# Reading an antibody interface on a Sinobacterium UPF0102 protein

The surface we are looking at is a run of exposed strands, with a helix alongside and loops at the edge. It mixes hydrophobic side chains, charged groups and accessible backbone. It belongs to the UPF0102 protein EDC56_3938 from Sinobacterium, and our binder is an antibody Fv, a pair of heavy-chain and light-chain variable domains.

Here is the target, possibly one domain of the full protein: MFKDELHSSNRDPYEGAAEQYLRTKGLVLIERNFSVPCGEIDLIMSDKKHTIIFIEVKYRKHSSYGSGFDAVTKRKQDKLSKAANYFLLSHKLINHASCRFDIVSVSRQQGSNELTFDWLINAFEQSY

And here is the starting antibody: VH: QVQLVQSGGGVVQPGRSLKLSCLASGYIPSTYKMNWVKQRPGRGLEWIGRIFLLFDTLHYNQDFKDRFTISRDKSKNTLYLQMNSLRPEDTAVYYCARSQSSKMEDWGQGTLVTVSS VL: DIQMTQSPSTLSASVGDRVTITCKASENIFRRLSWYQQKPGKAPKLLIYGASNLQTGVPSRFSGSGSGTDFTLTISSLQPDDFATYYCGQDYFFRVTFGQGTKVEVK

The two are predicted to dock like this:
């Protein structure tokens, strides 16, 4: 009896799955659900080279051709960029840290409870 | 799992300084944060500040920032709280705590500081 | 600063009771809320993080709910080990603040 519409703003189950997936790819968690007045970032992680990776997690009921990465609106990208700048400024990393924005799309396989992951590295550039 | 073992407390006169220690007995991944938390007798918890180990960046509760300093020694795996210009209201148990994201899941045993007035 | 207000400050309860403790934030903290249990002379123990996630090793009679400004800790059937003081804590916006605490006492 789970209804996605009733919990449309709550992505905790898919965010947890995406985090676990990215850990198997060698990423290490810095922060979950980083929120500031100007925006929110679902996951902040680091790779072995200490690149800071700001991650948007999306749930998709169906796969779409290429448009999966167009689903993050410019407004959302701007909010992500502002929140990322706040994070970097608060840690005195502006202009010193390597960083990027990734998208992880989480889908359910047809007729199954198994999840699939589509990880787009460098999905968009930071708006300055 | 990490064990946090605290030391450095005691009885001091107002205006004096103390340095509290928090020794970690296990590996602390750099993506963790180390926190100090104050609890006056019969009162609630009050966050002092923390250090984010990956970047060695500090965040403080403004009520403590002018008198209290957080530092660490990597080689000794030890977190410190330097408390200056102590006042009677600083009489409390002080905890160190390890956190990741919003989870403060590992706590030291606490160190009692008594400031006689 | 974001202020966290717990209700009630003290409650008396018997073993087997359903206990509900509320925590209200002065601003939207999304789901950045944790619940802690503390017994006299001991350090706090994490029970719930992210508003509703049960920490490993914590009995399933504990649950958390809420988002935004209003949060609830529930103990579905109080046990003798559950008489303690409970704190909510938030970590939104790089600052940590705690509620004043709720003492759960034997009736």
């Amino acid at each position: 009896m789970f209804k996605d519409e009733l919990h449309s703003s709550n992505r905790d189950p898919y965010e947890g799955a995406a985090e676990q997936y990215l850990r198997t790819k060698g990423l290490v968690l810095i922060e979950r659900n980083f929120s500031v007045p100007c925006g929110e970032i679902d996951l902040i992680m680091s790779d072995k080279k200490h690149t800071i990776i700001f991650i948007e997690v999306k749930y998709r009921k169906h796969s779409s051709y290429g448009s999966g990465f167009d689903a993050v609106t410019k407004r959302k990208q701007d909010k992500l960029s502002k929140a990322a700048n706040y994070f970097l400024l608060s840690h005195k990393l502006i202009n010193h840290a390597s960083c990027r924005f990734d998208i992880v799309s989480v889908s359910r396989q047809q007729g199954s409870n198994e999840l699939t992951f589509d990880w787009l590295i460098n999905a968009f550039e930071q708006s300055y | 799992q990490v064990q946090l073992v605290q030391s450095g407390g005691g009885v001091v006169q107002p205006g004096r300084s103390l340095k509290l220690s928090c020794l970690a007995s296990g590996y602390i991944p750099s993506t963790y944060k180390m926190n100090w938390v104050k609890q006056r007798p019969g009162r609630g918890l009050e966050w002092i500040g923390r250090i984010f180990l990956l970047f060695d960046t500090l965040h403080y509760n403004q009520d403590f920032k002018d008198r209290f300093t957080i530092s660490r020694d990597k080689s000794k795996n030890t977190l410190y709280l330097q408390m200056n210009s102590l006042r009677p209201e600083d009489t409390a148990v002080y905890y160190c705590a390890r956190s990741q994201s919003s989870k403060m899941e590992d706590w030291g045993q606490g160190t009692l500081v008594t400031v006689s007035s | 600063d974001i202020q966290m207000t717990q209700s009630p400050s003290t409650l008396s309860a018997s073993v087997g009771d359903r206990v509900t403790i509320t925590c209200k934030a002065s601003e939207n903290i999304f789901r950045r809320l944790s619940w802690y249990q503390q017994k006299p002379g001991k350090a706090p123990k994490l029970l719930i993080y992210g508003a509703s996630n049960l920490q490993t090793g914590v009995p399933s009679r504990f649950s958390g709910s809420g988002s935004g400004t209003d949060f609830t800790l529930t103990i579905s059937s109080l046990q003798p080990d559950d008489f303690a003081t409970y704190y909510c804590g938030q970590d939104y916006f790089f600052r940590v603040t705690f509620g004043q605490g709720t003492k759960v006492e034997v009736k």

Numbering is sequential along each chain, rather than by an antibody convention. Every structure here, and every verdict on whether binding rises, falls or holds, is computed rather than measured.

At the outset, the heavy chain covers target Val28 through Arg32 and reaches across to Phe87 and His91 on the helix. The light chain continues along the target to Pro37 and meets the helix at Tyr86 and Ser90. Each round makes its substitutions in the best design so far, which we call the parent.

## Round 1: heavy-chain Ser101 to Glu

We begin in CDR-H3, where heavy-chain Ser101 rests against target Glu31 and hydrogen-bonds to the backbone of target Arg32. If we change it to Glu, the antibody is predicted to bind far less strongly.

No reliable pose emerges, so we cannot inspect new contacts. Perhaps the site depends on the serine's close fit and hydrogen bond, which a long, charged side chain would struggle to reproduce. The parent stays.

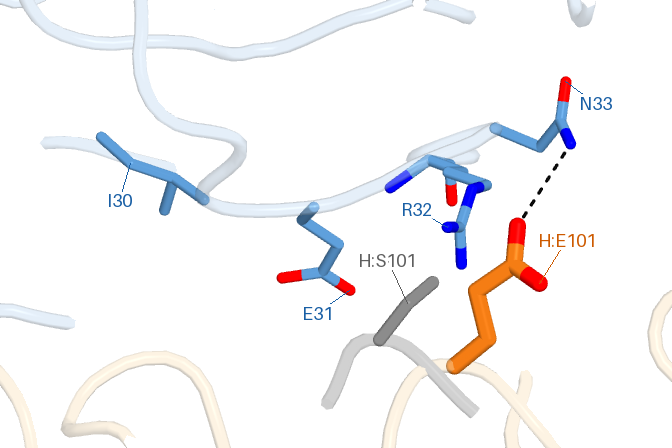
Heavy-chain Ser101 to Glu beside target Ile30 through Asn33, with the old side chain in gray, the new one in orange and target residues in blue. These views use one predicted model apiece and draw its polar contacts as dashes; only those that persist from model to model count as bonds in the text.

## Round 2: heavy-chain Ser101 to Gly

Now the same serine becomes Gly, removing the side chain that lies against target Glu31 and Arg32. Relative to the parent, this seems, in the prediction, to disfavor complex formation strongly.

Again the pose is uncertain. Glycine brings neither bulk nor charge, so the likelier common cause is the loss of something serine supplies, possibly its hydroxyl. We keep the serine.

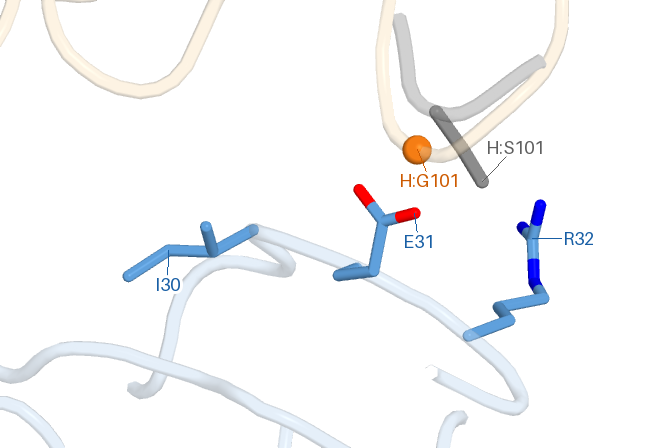
Heavy-chain Ser101 to Gly, with target Ile30, Glu31 and Arg32.

## Round 3: heavy-chain Ser101 to Asn

Asn offers a neutral, polar replacement for the serine that bonds to the target's Arg32 backbone. Against the parent, this variant loses heavily on predicted affinity.

It too has no trustworthy pose. Taken together, these substitutions suggest that the site needs a hydrogen-bonding group at just serine's reach. The starting design remains the parent.

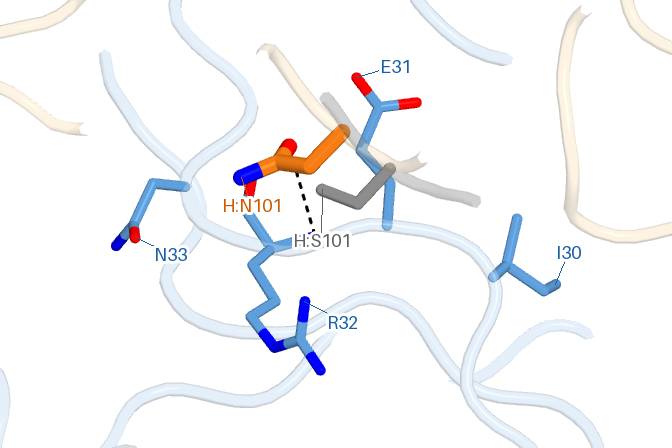
Heavy-chain Ser101 to Asn, with target Ile30 through Asn33.

## Round 4: light-chain Phe93 to Asn

Over in CDR-L3, light-chain Phe93 lies against target Val36, Pro37 and Tyr86. If we replace it with Asn, the antibody is expected to bind more strongly.

The asparagine still touches those residues, adds a hydrogen bond to target Tyr86, and pairs its backbone with that of target Ser35. Nearby, light-chain Phe30 gains contact with target Glu40. The smaller, polar residue probably lets the loop settle against the strand while satisfying the tyrosine. We carry Asn93 forward.

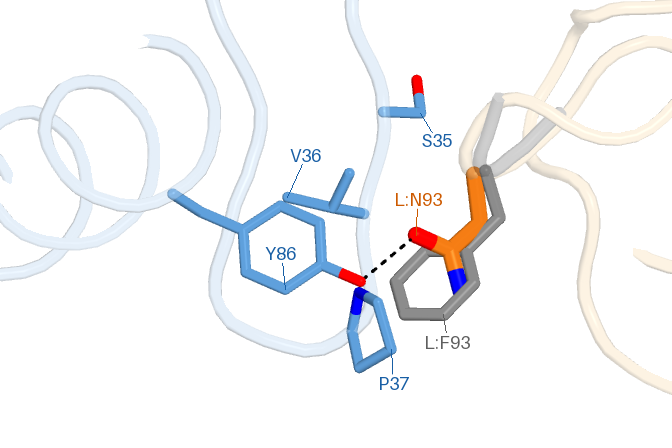
Light-chain Phe93 to Asn, with target Ser35, Val36, Pro37 and Tyr86.

## Round 5: heavy-chain Phe55 to Trp

Heavy-chain Phe55, in CDR-H2, sits among target Ile52, Phe87, His91 and Leu93, and here it becomes Trp. Relative to the parent, the substitution appears to favor formation of the modelled complex.

Tryptophan has the same partners, while heavy-chain Leu54 slips away from target Ile30. The contacts alone don't explain the gain, though a broader ring may cover this largely hydrophobic patch more fully. Trp55 joins the parent.

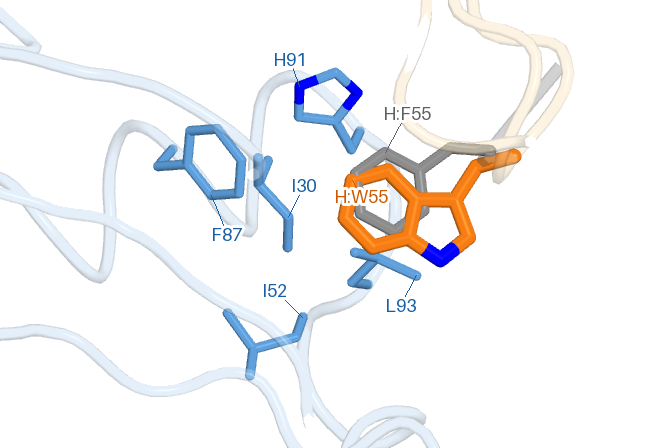
Heavy-chain Phe55 to Trp, with target Ile30, Ile52, Phe87, His91 and Leu93.

## Round 6: light-chain Asn53 to His

Next, light-chain Asn53 in CDR-L2, which only grazes target Asp12, becomes His. Against the parent, the variant roughly ties on computed affinity.

The histidine forms a hydrogen bond to target Asp12, and light-chain Asn93 registers contact with target Pro37. Why no gain? A bond to a peripheral loop may do little more than replace bonds to water. The parent keeps Asn53.

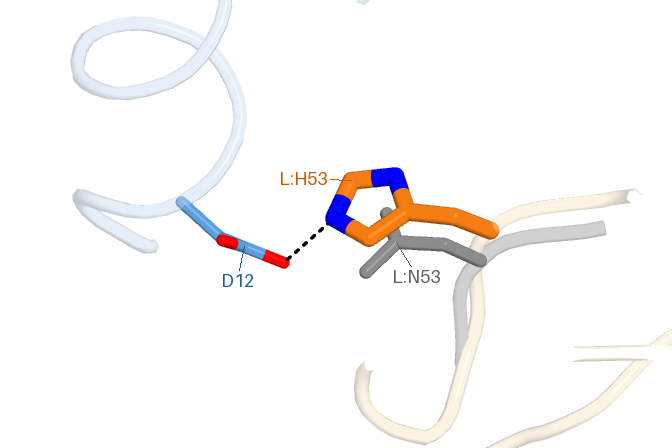
Light-chain Asn53 to His, with target Asp12.

## Round 7: heavy-chain Phe52 to Val

Heavy-chain Phe52, in CDR-H2, spans target Ile30 on the strand and His91 on the helix. If we shorten it to Val, the antibody is predicted to bind less strongly.

Valine reaches only His91. Heavy-chain Trp55 picks up the contact with target Ile30, but that apparently does not make up for the ring, which probably fills space between strand and helix. Phe52 stays.

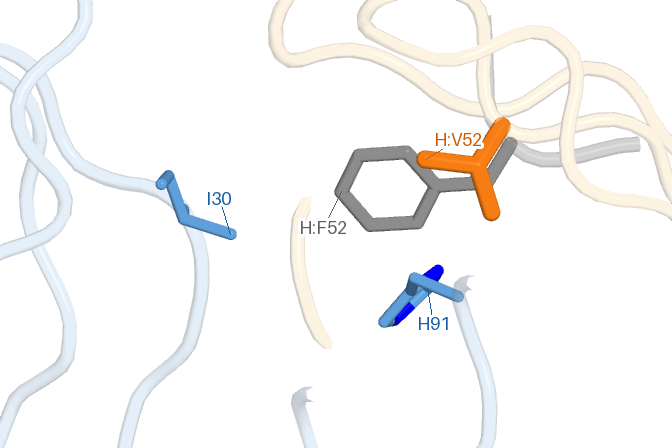
Heavy-chain Phe52 to Val, with target Ile30 and His91.

## Round 8: light-chain Phe30 to Arg

In CDR-L1, light-chain Phe30 leans on target Ser35 and Glu40, and we substitute Arg. Relative to the parent, the prediction is that this favors complex formation.

Arginine keeps both contacts, forms a salt bridge with target Glu40 and hydrogen-bonds to the backbone of target Val36. Elsewhere, heavy-chain Gln100 gains a bond to the target's Leu29 backbone. The likely lesson is that a long, positive side chain can preserve a ring's packing while also answering a neighboring acid. Arg30 goes forward.

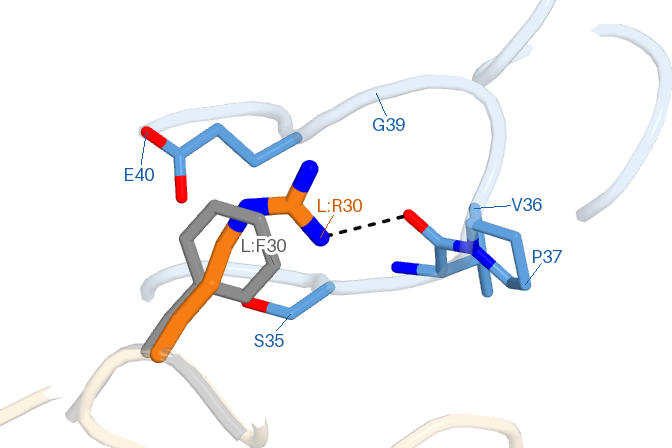
Light-chain Phe30 to Arg, with target Ser35, Val36, Pro37, Gly39 and Glu40.

## Round 9: heavy-chain Phe52 to Val and light-chain Arg30 to Lys

This round pairs heavy-chain Phe52 to Val with light-chain Arg30 to Lys. The phenylalanine touches target Ile30 and His91, while the arginine engages target Ser35, Val36 and Glu40. Against the parent, the double variant loses on predicted affinity.

Valine again touches only His91. Lysine keeps the Glu40 salt bridge but gives up Ser35 and the Val36 backbone, and light-chain Asn93 loses its packing against target Tyr86. Since valine was unfavorable alone, we cannot tell what lysine costs, if anything. Neither substitution is kept.

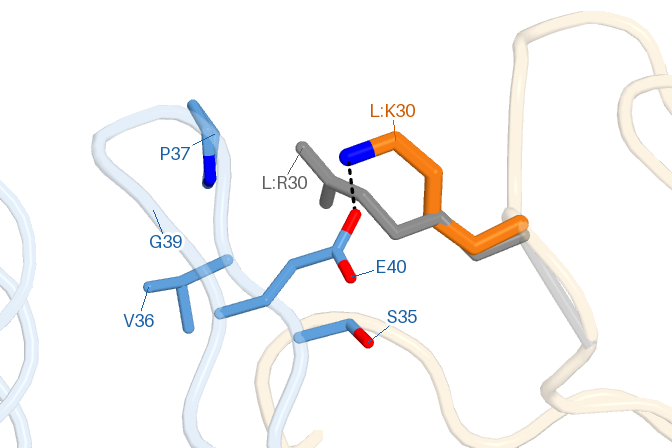
Light-chain Arg30 to Lys, with target Ser35, Val36, Pro37, Gly39 and Glu40.

## Round 10: heavy-chain Thr57 to Asn and light-chain Tyr49 to Arg

Heavy-chain Thr57 in CDR-H2 touches and hydrogen-bonds to target His91, and light-chain Tyr49, a framework residue, just brushes target Arg32. If we make the first Asn and the second Arg, binding is expected to be far weaker.

Asparagine preserves the threonine's contacts, but the new arginine puts positive charge close to target Arg32. Heavy-chain Lys33 gains a bond to the target's Ile30 backbone, and light-chain Arg32 gains packing against target Asn33. Charge repulsion is the natural suspect, although this round cannot separate the substitutions. The parent stands.

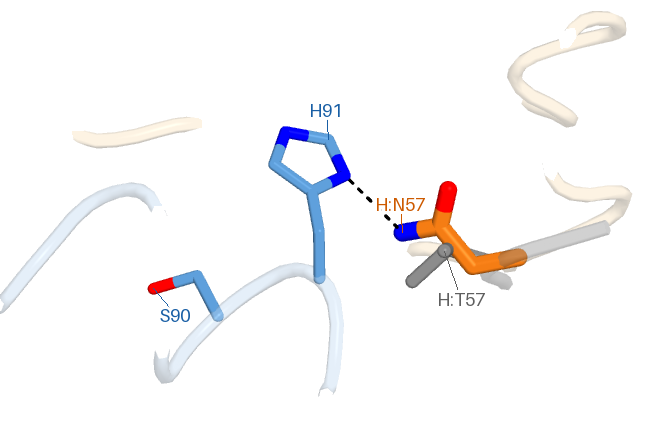
Heavy-chain Thr57 to Asn, with target Ser90 and His91.

## Round 11: heavy-chain Leu54 to Phe

Heavy-chain Leu54, now only skimming target Ile30 and His50, becomes Phe. Relative to the parent, this seems to disfavor formation of the computed complex.

The ring makes only glancing contact with target Ile30, Ser46 and His50. Heavy-chain Thr31 gains packing against target Leu29, but heavy-chain Gln100 loses its bond to that residue's backbone, and heavy-chain Ser101 loses packing against target Glu31. The extra bulk may shift the heavy chain without finding a pocket. We retain Leu54.

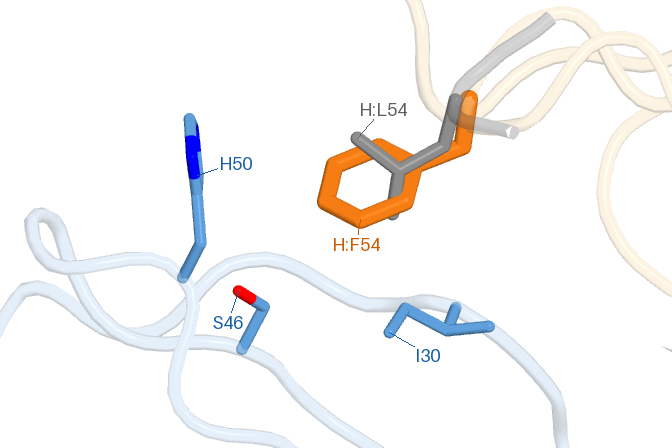
Heavy-chain Leu54 to Phe, with target Ile30, Ser46 and His50.

## Round 12: heavy-chain Gln100 to Trp

Back in CDR-H3, heavy-chain Gln100 lies against target Leu29 and hydrogen-bonds to its backbone, and we substitute Trp. Against the parent, this variant loses on modelled affinity.

Tryptophan contacts target Leu29 and Arg32 but lacks the hydrogen bond. Heavy-chain Leu54 regains target Ile30, while heavy-chain Thr31 and Ser101 lose their packing against target Val28 and Glu31, respectively. A bulky ring probably suits this spot less well than a slender, polar side chain. The parent is unchanged.

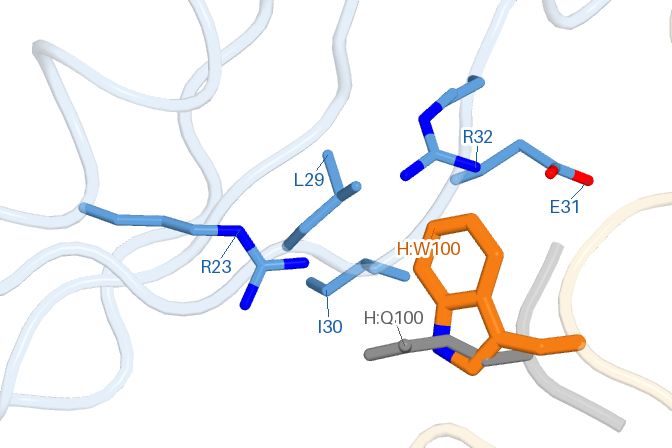
Heavy-chain Gln100 to Trp, with target Arg23 and Leu29 through Arg32.

## Round 13: heavy-chain Thr57 to Asp

We return to heavy-chain Thr57, the hydrogen-bonding partner of target His91. If we change it to Asp, the antibody is predicted to bind about as strongly.

Aspartate keeps both the bond and the packing, so several small polar residues may serve here. That adds to our suspicion of light-chain Arg49 in round 10, without proving the case. Thr57 remains.

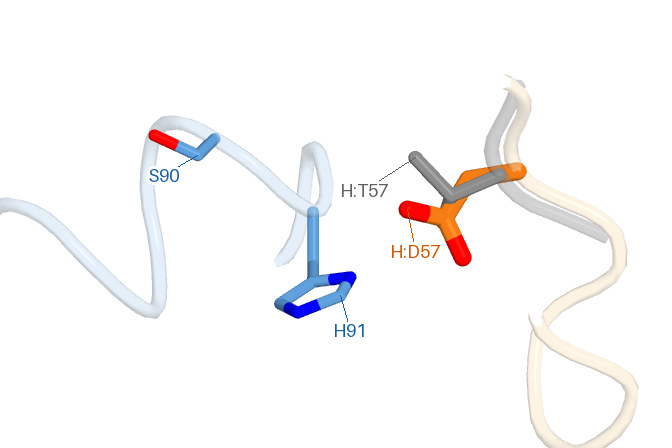
Heavy-chain Thr57 to Asp, with target Ser90 and His91.

## Round 14: light-chain Tyr92 to Pro

Light-chain Tyr92, in CDR-L3, runs along target Ser35, Val36 and Pro37 and hydrogen-bonds to the Val36 backbone. Relative to the parent, replacing it with Pro is predicted to disfavor complex formation.

Proline scarcely reaches target Phe34 and Ser35. Light-chain Arg32 gains contacts with target Asn33 and Ser35, but loses its salt bridge to target Glu31 and its bond to the target's Arg32 backbone. Heavy-chain Gln100 also loses its bond to target Leu29. Removing the ring and constraining the loop probably unsettles the wider interface, so we keep Tyr92.

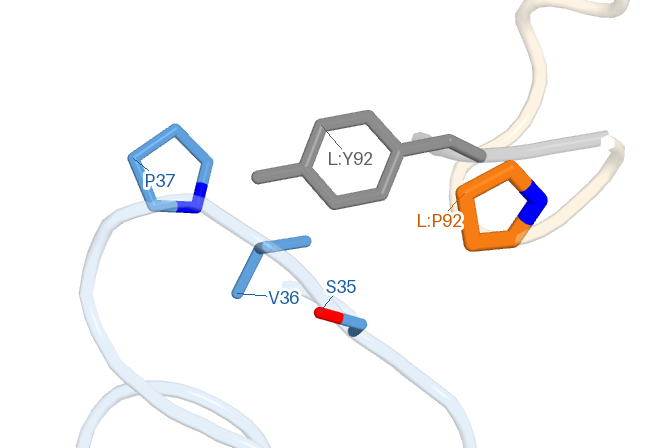
Light-chain Tyr92 to Pro, with target Ser35, Val36 and Pro37.

## Round 15: heavy-chain Ser30 to Glu and heavy-chain Gln100 to Glu

Heavy-chain Ser30 in CDR-H1 has no consistent target contact, while heavy-chain Gln100 touches target Leu29 and bonds to its backbone. Both become Glu. Against the parent, the double variant wins on predicted affinity.

Glu30 only brushes target His50. Glu100 gives up the backbone bond but stays against Leu29 and forms salt bridges with target Arg23 and Arg32. Farther off, light-chain Ser52 gains packing against target Asn10 and bonds to the backbone of Asn10 and Arg11. The salt bridges are a plausible explanation, but neither substitution was tested alone. Both go forward.

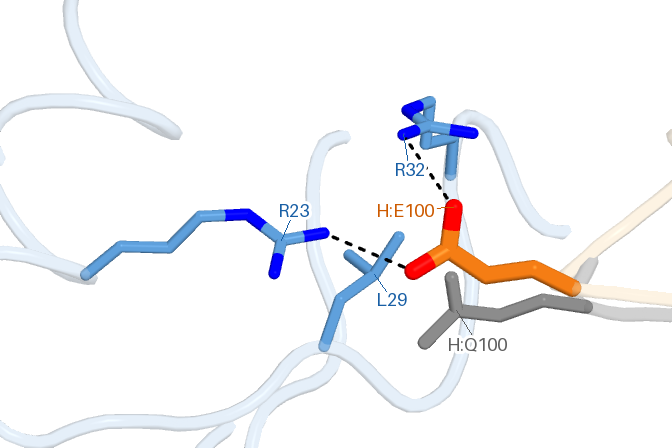
Heavy-chain Gln100 to Glu, with target Arg23, Leu29 and Arg32.

## The resulting design

That variant is the overall best, carrying heavy-chain Glu30, Trp55 and Glu100 with light-chain Arg30 and Asn93. Its interface is modelled with confidence, and it is predicted to bind far better than the starting antibody.

Here is its sequence: VH: QVQLVQSGGGVVQPGRSLKLSCLASGYIPETYKMNWVKQRPGRGLEWIGRIFLLWDTLHYNQDFKDRFTISRDKSKNTLYLQMNSLRPEDTAVYYCARSESSKMEDWGQGTLVTVSS VL: DIQMTQSPSTLSASVGDRVTITCKASENIRRRLSWYQQKPGKAPKLLIYGASNLQTGVPSRFSGSGSGTDFTLTISSLQPDDFATYYCGQDYNFRVTFGQGTKVEVK

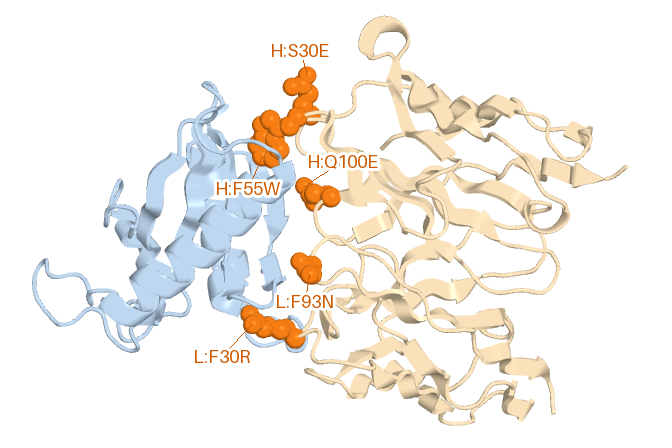
The whole final complex, with the target in pale blue, the antibody in pale orange and the side chains that differ from the start as orange spheres.

## What this target wants from a binder

Between the target's strands and helix, the predictions favor large aromatics: heavy-chain Trp55 against Ile30, Ile52, Phe87, His91 and Leu93, with heavy-chain Phe52 beside it. Light-chain Phe94 also covers the helix, though it was never varied, and heavy-chain position 57 seems to need only a small polar partner for target His91.

Along the exposed strands, they favor close-fitting hydrogen bonds. That means serine at heavy-chain 101 for the target's Arg32 backbone, and tyrosine and asparagine at light-chain 92 and 93 for target Ser35 through Pro37 and Tyr86.

They also favor matched charges. Light-chain Arg30 meets target Glu40, the unvaried heavy-chain Lys33 and light-chain Arg32 meet target Glu31, and heavy-chain Glu100, adopted together with heavy-chain Glu30, meets target Arg23 and Arg32.

Finally, the predictions argue against replacing heavy-chain Ser101, shrinking heavy-chain Phe52, putting bulky rings at heavy-chain 54 or 100, placing proline at light-chain 92 and, more tentatively, adding positive charge beside target Arg32.